# Side-chain changes in a nanobody against a MarR family regulator

The target was a DNA-binding MarR family transcriptional regulator from Actinomycetes.

Target sequence: MNPAGDSATRGEESPPPYAAGAQLGWALAVVKRVFYDQVADSVRDLPGGPRGYLMLAALSLGRRPSQLALANQLGLDRTVVTYLLDELEAAGLVERRPDPSDRRARQVLITDAGSVALTEYSNRVGEDERRLLAPLTAAEAAAFSSMITRVARAAQNGPDAGGICPATDC

Starting nanobody (numbered sequentially, like the target): QVQLQESGGGLVQPGGSLRLSCIASGRTSDIYDIGWFRQVPGKERTFVSGIILSNGRTYYVNSVKGRFTISRDRAKNTVYLQMNSLKPEDTAVYYCAALDWWGRALYWGQGTQVTVSS

Here is the predicted structure of the unmutated complex.
Amino acid sequence: MNPAGDSATRGEESPPPYAAGAQLGWALAVVKRVFYDQVADSVRDLPGGPRGYLMLAALSLGRRPSQLALANQLGLDRTVVTYLLDELEAAGLVERRPDPSDRRARQVLITDAGSVALTEYSNRVGEDERRLLAPLTAAEAAAFSSMITRVARAAQNGPDAGGICPATDC
Amino acid sequence: QVQLQESGGGLVQPGGSLRLSCIASGRTSDIYDIGWFRQVPGKERTFVSGIILSNGRTYYVNSVKGRFTISRDRAKNTVYLQMNSLKPEDTAVYYCAALDWWGRALYWGQGTQVTVSS
């Protein structure tokens, strides 16, 4: 027992965080906003900004999707995709070629210049991620990234997902 | 939750001008940009123009570049679409939409009719 110092100190214990989900929801919103702002700044000179970045990343996988397939894969409005591809092609980062199996269809490809640009922007986004996770040790950052990715993948497959895969490897 | 309300549509002669307004209310923390879309009856809705909320960058489809200007008044939580040199082909219901990071339209307004006819 603690006879002398015990009488006053129990009043200082905080209750558990209030209602489940409130602290998690707050944390997710803050982290998302900070990360999105950092990435948007890092890729500001890329046509389409973050969406241009995601489009180049999708195309770097070596697939040659049609514009419709790319829109469906990324969950984007078809005419938003057309706009983004027009801007990226004007910048020399992508190109559209006739589909050899269907001359009415166009395949979308990343160019060599697009691949170089993607590497440069990927380095910047990687720095943004490291800055975001800087309060964590390296081991904690790796665990955090693994765990949140696992949760996100499960959520995409759930009954109320409504989610669009942000990456091409769904 | 975000609510969007368009106004400013109307009837105008070819070559004329209109300014559309989109008033956004509610929390915009999940919204990356505000975009304008338009729909001709019986056809799919198509993208027109957008403005990124964090940095103010604007973007336009080729058919409206040089004629339409999107802008934002942060104090009024309002996005404008100034439409100049209007053509009969611009006749449509115009909708504003709140888009997330990935470009999904999370919220839509009710639309405002623009008619370009003599």

All structures and outcomes here came from computational prediction, and none was measured in an assay.

## Y32E

The first variant, Y32E in CDR1, ranked far worse than the baseline, the leading design at any given stage and here the starting nanobody. The tyrosine had rested against P50 and R51 of the target, whereas with glutamate the complex could not be modelled with confidence. An acid might seem a natural partner for R51, but that arginine already formed a salt bridge with the binder's D33. A broad ring probably suited the proline and the arginine's hydrocarbon stem better than another charge did.

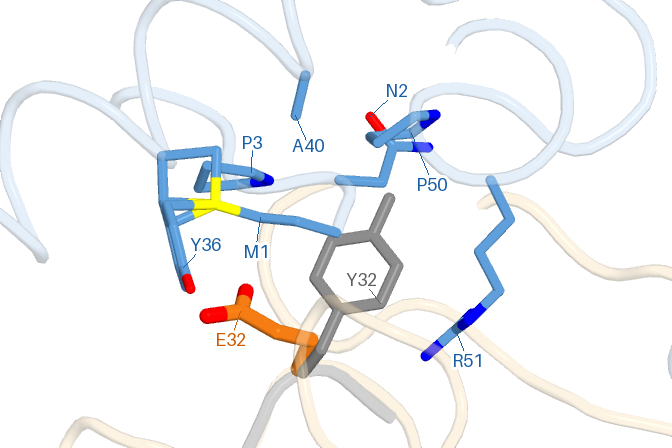
Y32E is shown near target residues Y36, A40, P50 and R51, with the old side chain in gray, the new one in orange and the target's residues in blue. Throughout, dashed lines are the polar contacts of just the one model drawn; a bond that most other predictions lack is treated as absent in the text.

## L99T

L99T, in CDR3, was predicted to diminish binding sharply. The leucine had only grazed the target's R51, yet its replacement left no reliable model of the complex. So faint a contact did not explain the loss. Threonine is smaller and more polar, and it may have given the loop less support.

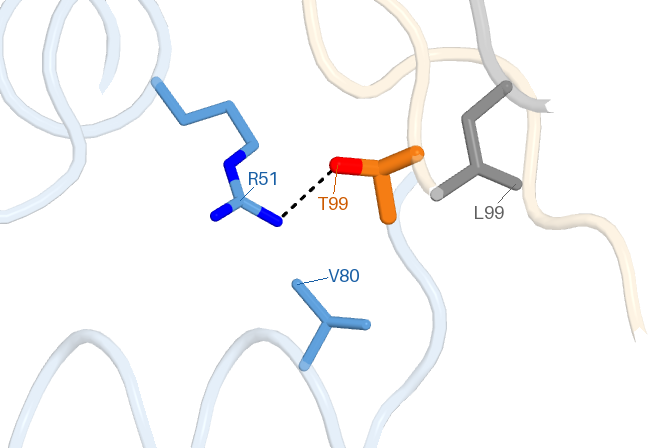
Position 99 is drawn for L99T alongside R51 and V80 of the target.

## W101T

Another CDR3 change, W101T, ranked about level with the baseline and was not kept. The tryptophan had lain against target residues Y36, V39 and P50, while its backbone formed a hydrogen bond with R51. Threonine preserved that bond and the contacts with Y36 and P50 but no longer reached V39, and the binder's R104 lost its contact with the target's I164. The full bulk of tryptophan therefore seemed dispensable here.

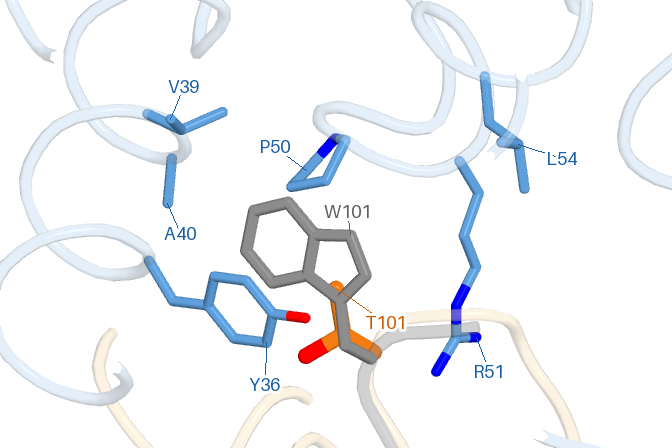
W101T is shown among target residues Y36, V39, A40, P50, R51 and L54.

## L99I

The L99I variant ranked worse than the starting design. Leucine's light touch on the target's R51 gave way to an uncertain binding arrangement, from which no new contacts could be read. Isoleucine matches leucine in size and is also hydrophobic, but it branches closer to the backbone, which suggested that shape mattered at this CDR3 position.

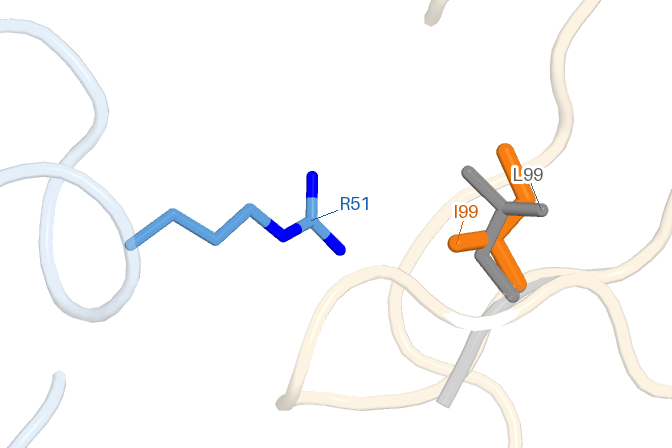
The L99I change appears beside the target's R51.

## D30E + R104L

Combining D30E in CDR1 with R104L in CDR3 greatly diminished predicted binding. In the baseline, D30 had formed a salt bridge with the target's K32, and R104 had leaned against the target's I164. Glutamate kept the charge but lengthened its reach, while leucine removed a charge and shortened the side chain. The variant gave no trustworthy complex, and the loss could not be assigned to either change.

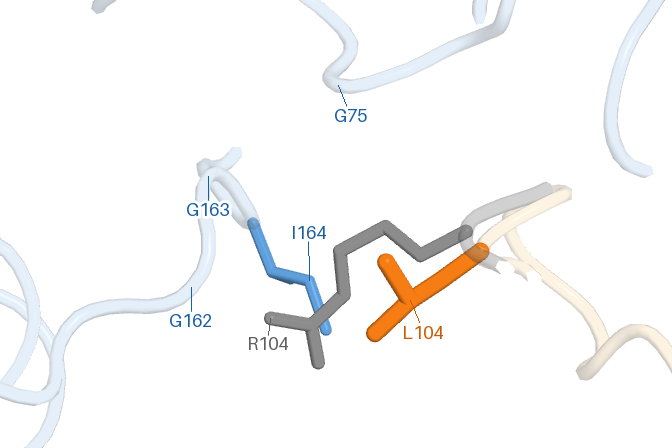
R104L is shown with target residues G75, G162, G163 and I164.

## D30E + Y59T

D30E + Y59T also ranked worse, and the starting design remained the baseline. Besides altering the partner of the target's K32, this pair removed a CDR2 tyrosine that had hydrogen-bonded to the target's R51 and lain against its Y83. Threonine retains a hydroxyl but is probably too short to do both jobs. The binder's placement was again uncertain, and although D30E had now appeared in two losing variants, it was never tested alone.

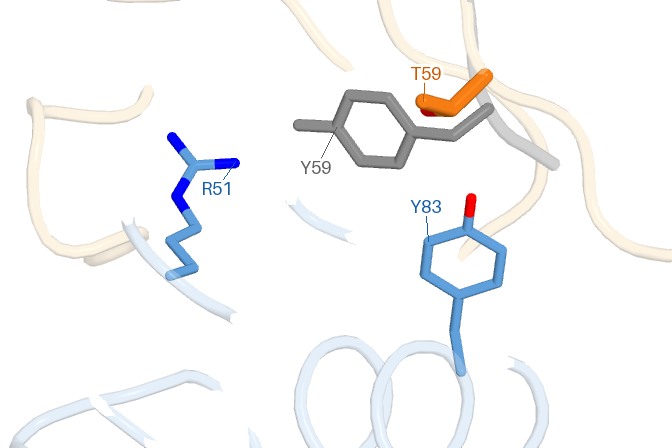
Y59T is drawn with R51 and Y83 of the target.

## L99F

Made on the starting design, L99F ranked far worse. A larger, rigid ring replaced the CDR3 leucine that had brushed the target's R51, and no dependable complex emerged. The ring may have been hard to accommodate in the loop as it then stood, although there were no contacts from which to confirm this.

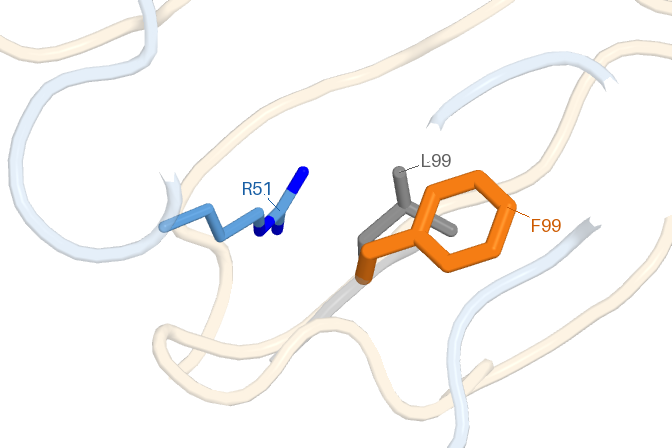
L99F is shown next to target residue R51.

## A105I

A105I, late in CDR3, was predicted to boost binding substantially and became the baseline. Alanine had made no consistent contact with the target, whereas isoleucine reached D77, in the loop leading into the helix that carries T79 and V80. A hydrophobic side chain cannot pair with aspartate's charge, so the gain plausibly came from filling space against that loop. It outweighed the loss of close packing between binder Y32 and target R51, and between binder R104 and target I164.

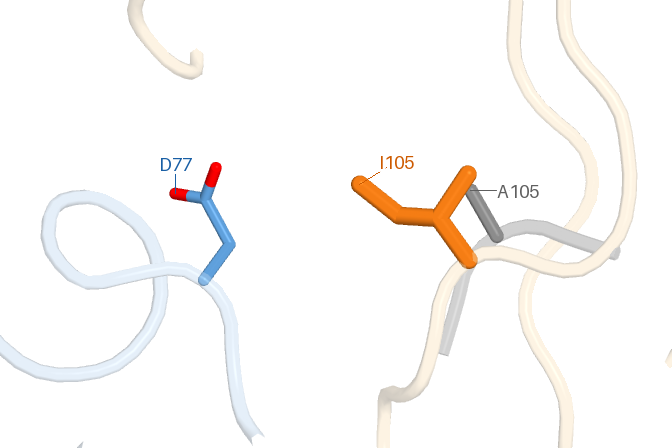
The A105I change is shown beside the target's D77.

## Y32Q + G103M

Against the new baseline, Y32Q in CDR1 together with G103M in CDR3 ranked far worse. The tyrosine by now only skimmed target residues A40, P50 and R51, and glutamine similarly skimmed Y36 and R51. Glycine had been in faint contact with the target's R51 and L76, while methionine pressed against R51, V80 and L84. This added packing brought no net benefit, but the variant could not show which change was responsible for the loss.

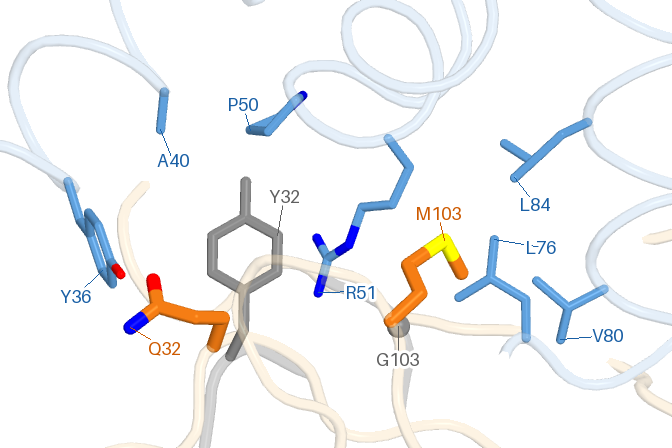
G103M and Y32Q are shown with target residues Y36, A40, P50, R51, L76, V80 and L84.

## G103L

G103L alone was enough to diminish predicted binding severely. Where glycine had scarcely met the target's R51 and L76, leucine made firm contact with both and with V80, so the contacts by themselves did not account for the result. Glycine permits close approach and backbone angles that other residues disfavor. A side chain here may have strained CDR3 or crowded R51, a reading that also fitted the methionine variant.

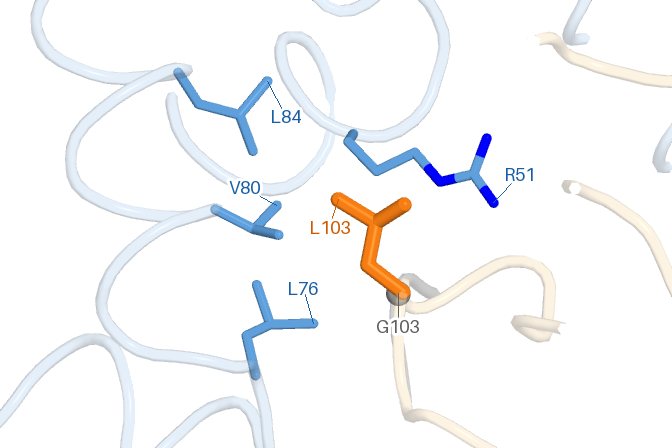
G103L is drawn among R51, L76, V80 and L84 of the target.

## Y32L

The CDR1 change Y32L ranked worse than the baseline. Leucine settled against the target's P50, in place of tyrosine's light contacts with A40, P50 and R51. Elsewhere the binder's L99 moved against R51, and the backbone of its W101 lost the hydrogen bond to that arginine. With the glutamate and glutamine variants, this suggested that the tyrosine helped organize the neighboring loops even when it touched the target only lightly.

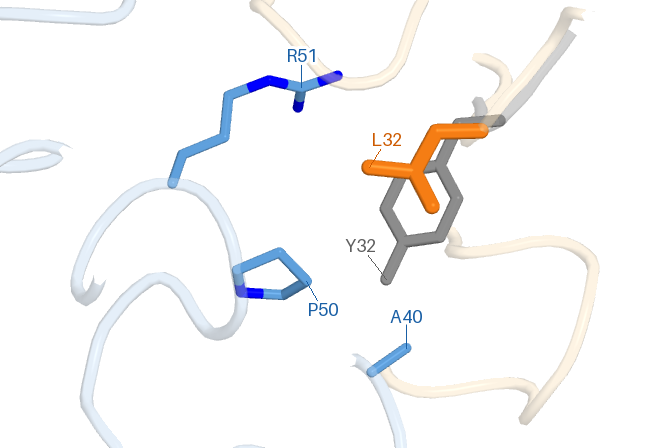
Y32L is shown near target residues A40, P50 and R51.

## L99D

A steep fall in predicted binding followed L99D. The leucine had still been only in marginal contact with the target's R51, and with aspartate the binder could not be placed reliably. The nearby positive charge evidently did not make this CDR3 site suitable for an acid, perhaps because a partly enclosed carboxylate pays heavily for leaving water.

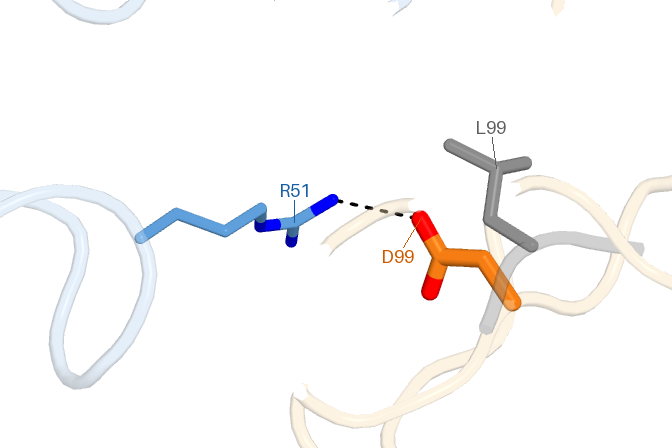
The L99D change appears with the target's R51.

## W101A

W101A ranked worse, leaving the A105I design as the baseline. Alanine merely brushed target residues A40, P50 and R51, giving up tryptophan's packing against Y36, V39 and P50 and its backbone hydrogen bond to R51. The binder's neighboring W102 gained contacts with Y36, V39 and P50, but its D30 lost the salt bridge to the target's K32. Threonine had been tolerated on the starting design, so position 101 seemed to need at least enough side chain to keep the loop seated.

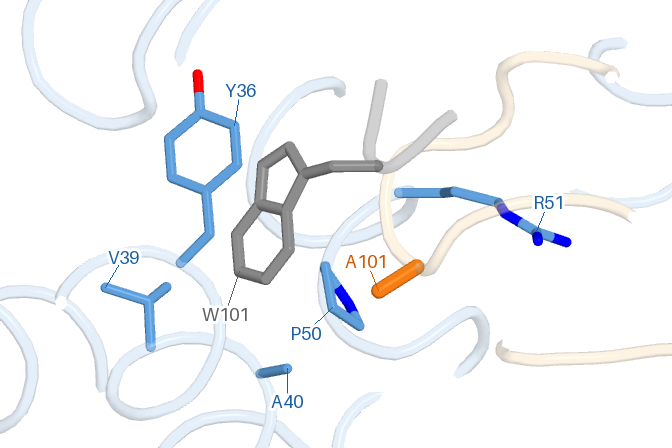
W101A is shown with target residues Y36, V39, A40, P50 and R51.

## N55D + L99F

The pair N55D + L99F ranked better, and both changes entered the baseline. In CDR2, asparagine had lacked any stable target contact, while aspartate brought a complementary charge just within reach of the target's R44. In CDR3, phenylalanine exchanged leucine's slight contact with the target's R51 for hydrophobic packing against V80.

L99F alone had ranked far worse on the starting design. The presence of I105 or D55 may have allowed the ring to fit, or N55D may have offset a continuing cost. Neither change was isolated on this baseline, so the credit belonged to the pair.

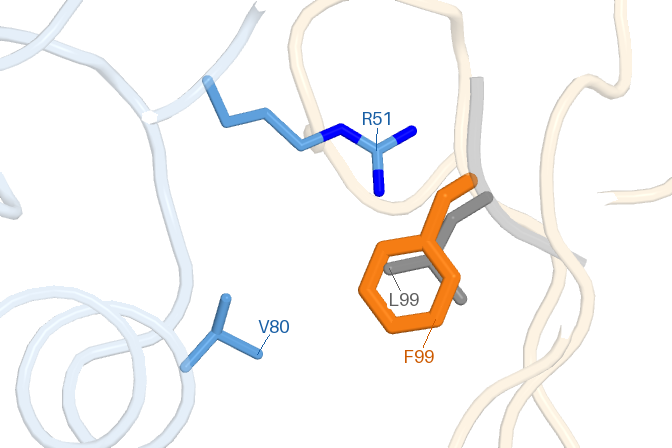
L99F is drawn with R51 and V80 of the target.

## R104F

R104F, in CDR3, was predicted to diminish binding and was discarded. In this baseline the arginine had donated a hydrogen bond to the backbone of the target's L74. Phenylalanine lay against the adjacent G75 but had no side-chain donor to offer. An exposed backbone carbonyl probably favored a long polar partner, which was also consistent with the earlier loss of the pair containing R104L.

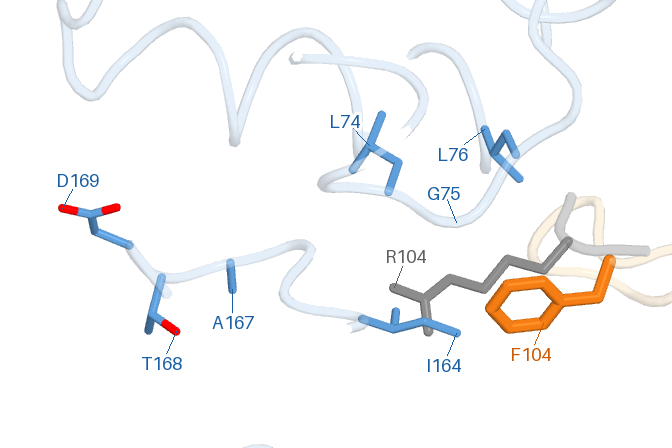
R104F is shown near target residues L74, G75, L76, I164, A167, T168 and D169.

## W101F

W101F was predicted to boost binding and was carried forward. Phenylalanine gave up tryptophan's hydrogen bond to the backbone of the target's Y36, but it kept the packing against Y36, V39 and P50, added A40, and preserved its own backbone bond to R51. Elsewhere, binder D55 formed a salt bridge with target R44, and binder W102 gained contact with target P50. The smaller ring appeared to fit this largely nonpolar patch more closely, while still supplying the surface that alanine had lacked.

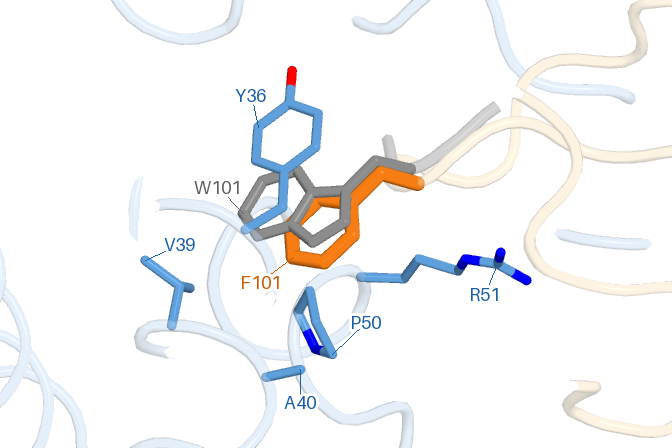
W101F is shown among target residues Y36, V39, A40, P50 and R51.

## W102Y + G103N

The adjacent CDR3 changes W102Y + G103N ranked far worse and were not kept. Tryptophan had hydrogen-bonded to the target's Y36 and nestled against Y36, P50 and L54, whereas tyrosine retained only the packing with Y36 and L54. Asparagine pressed on the target's R51, which glycine had only grazed along with L76, and the binder's D100 and F101 both lost their backbone hydrogen bonds to R51. This fitted the idea that a side chain at 103 disturbs the loop, although the share due to W102Y remained unknown.

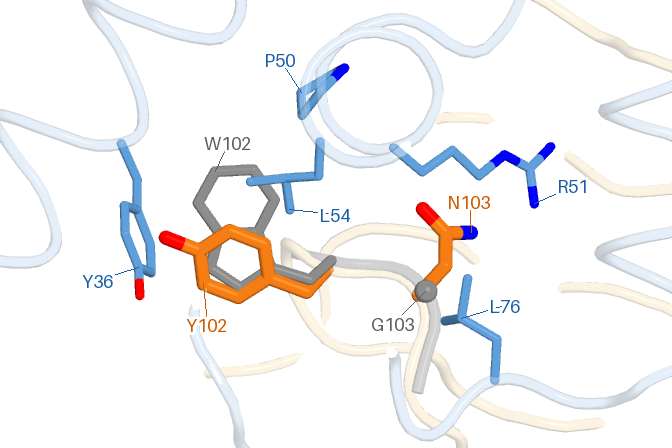
W102Y and G103N are drawn with target residues Y36, P50, R51, L54 and L76.

## The final design and the target's preferences

The best design overall carried N55D + L99F + W101F + A105I. It ranked far better than the starting nanobody, and its interface was modelled with confidence.

Final sequence: QVQLQESGGGLVQPGGSLRLSCIASGRTSDIYDIGWFRQVPGKERTFVSGIILSDGRTYYVNSVKGRFTISRDRAKNTVYLQMNSLKPEDTAVYYCAAFDFWGRILYWGQGTQVTVSS

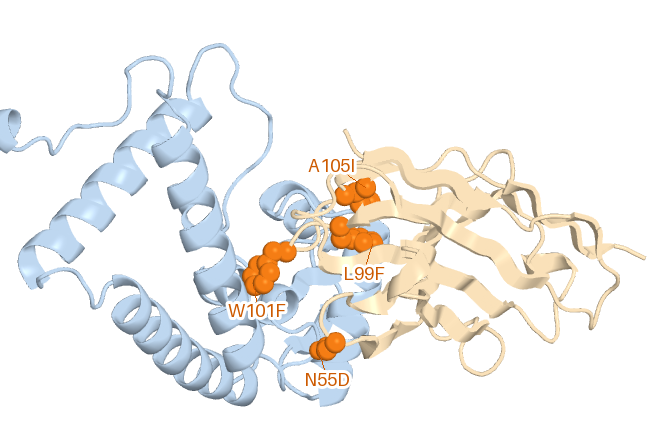
The whole final complex is shown with the target in pale blue, the binder in pale orange and the side chains that differ from the start as orange spheres.

The predictions favored a binder organized around the target's R51, which was held by a salt bridge from D33 and by hydrogen bonds from Y59 and the backbones of D100 and F101. Beside it, the target patch of Y36, V39, A40, P50 and L54 suited aromatic side chains, with phenylalanine preferred at binder position 101, tryptophan retained at 102 and tyrosine at 32.

The target surface from D77 to Y83 accepted mainly hydrophobic and aromatic partners. Isoleucine at binder position 105 gave the largest gain attributable to a single change, and F99 met the target's V80, though it appeared in a better design only alongside D55 and I105. Framework residues F37, T46 and F47 also covered this surface but were never varied. Around the edge, the models paired binder acids D30, E44 and D55 with target residues K32, R78 and R44, respectively, and favored arginine at 104 as a donor to the backbone of the target's L74.

The predictions disfavored replacing the binder's Y32 or G103, reducing position 101 to alanine, putting a hydrophobic residue at 104, and placing threonine, isoleucine or aspartate at 99. Neither extra packing nor an extra acid near the target's R51 was sufficient for a gain, and every variant seen to lose a backbone hydrogen bond to that arginine ranked worse.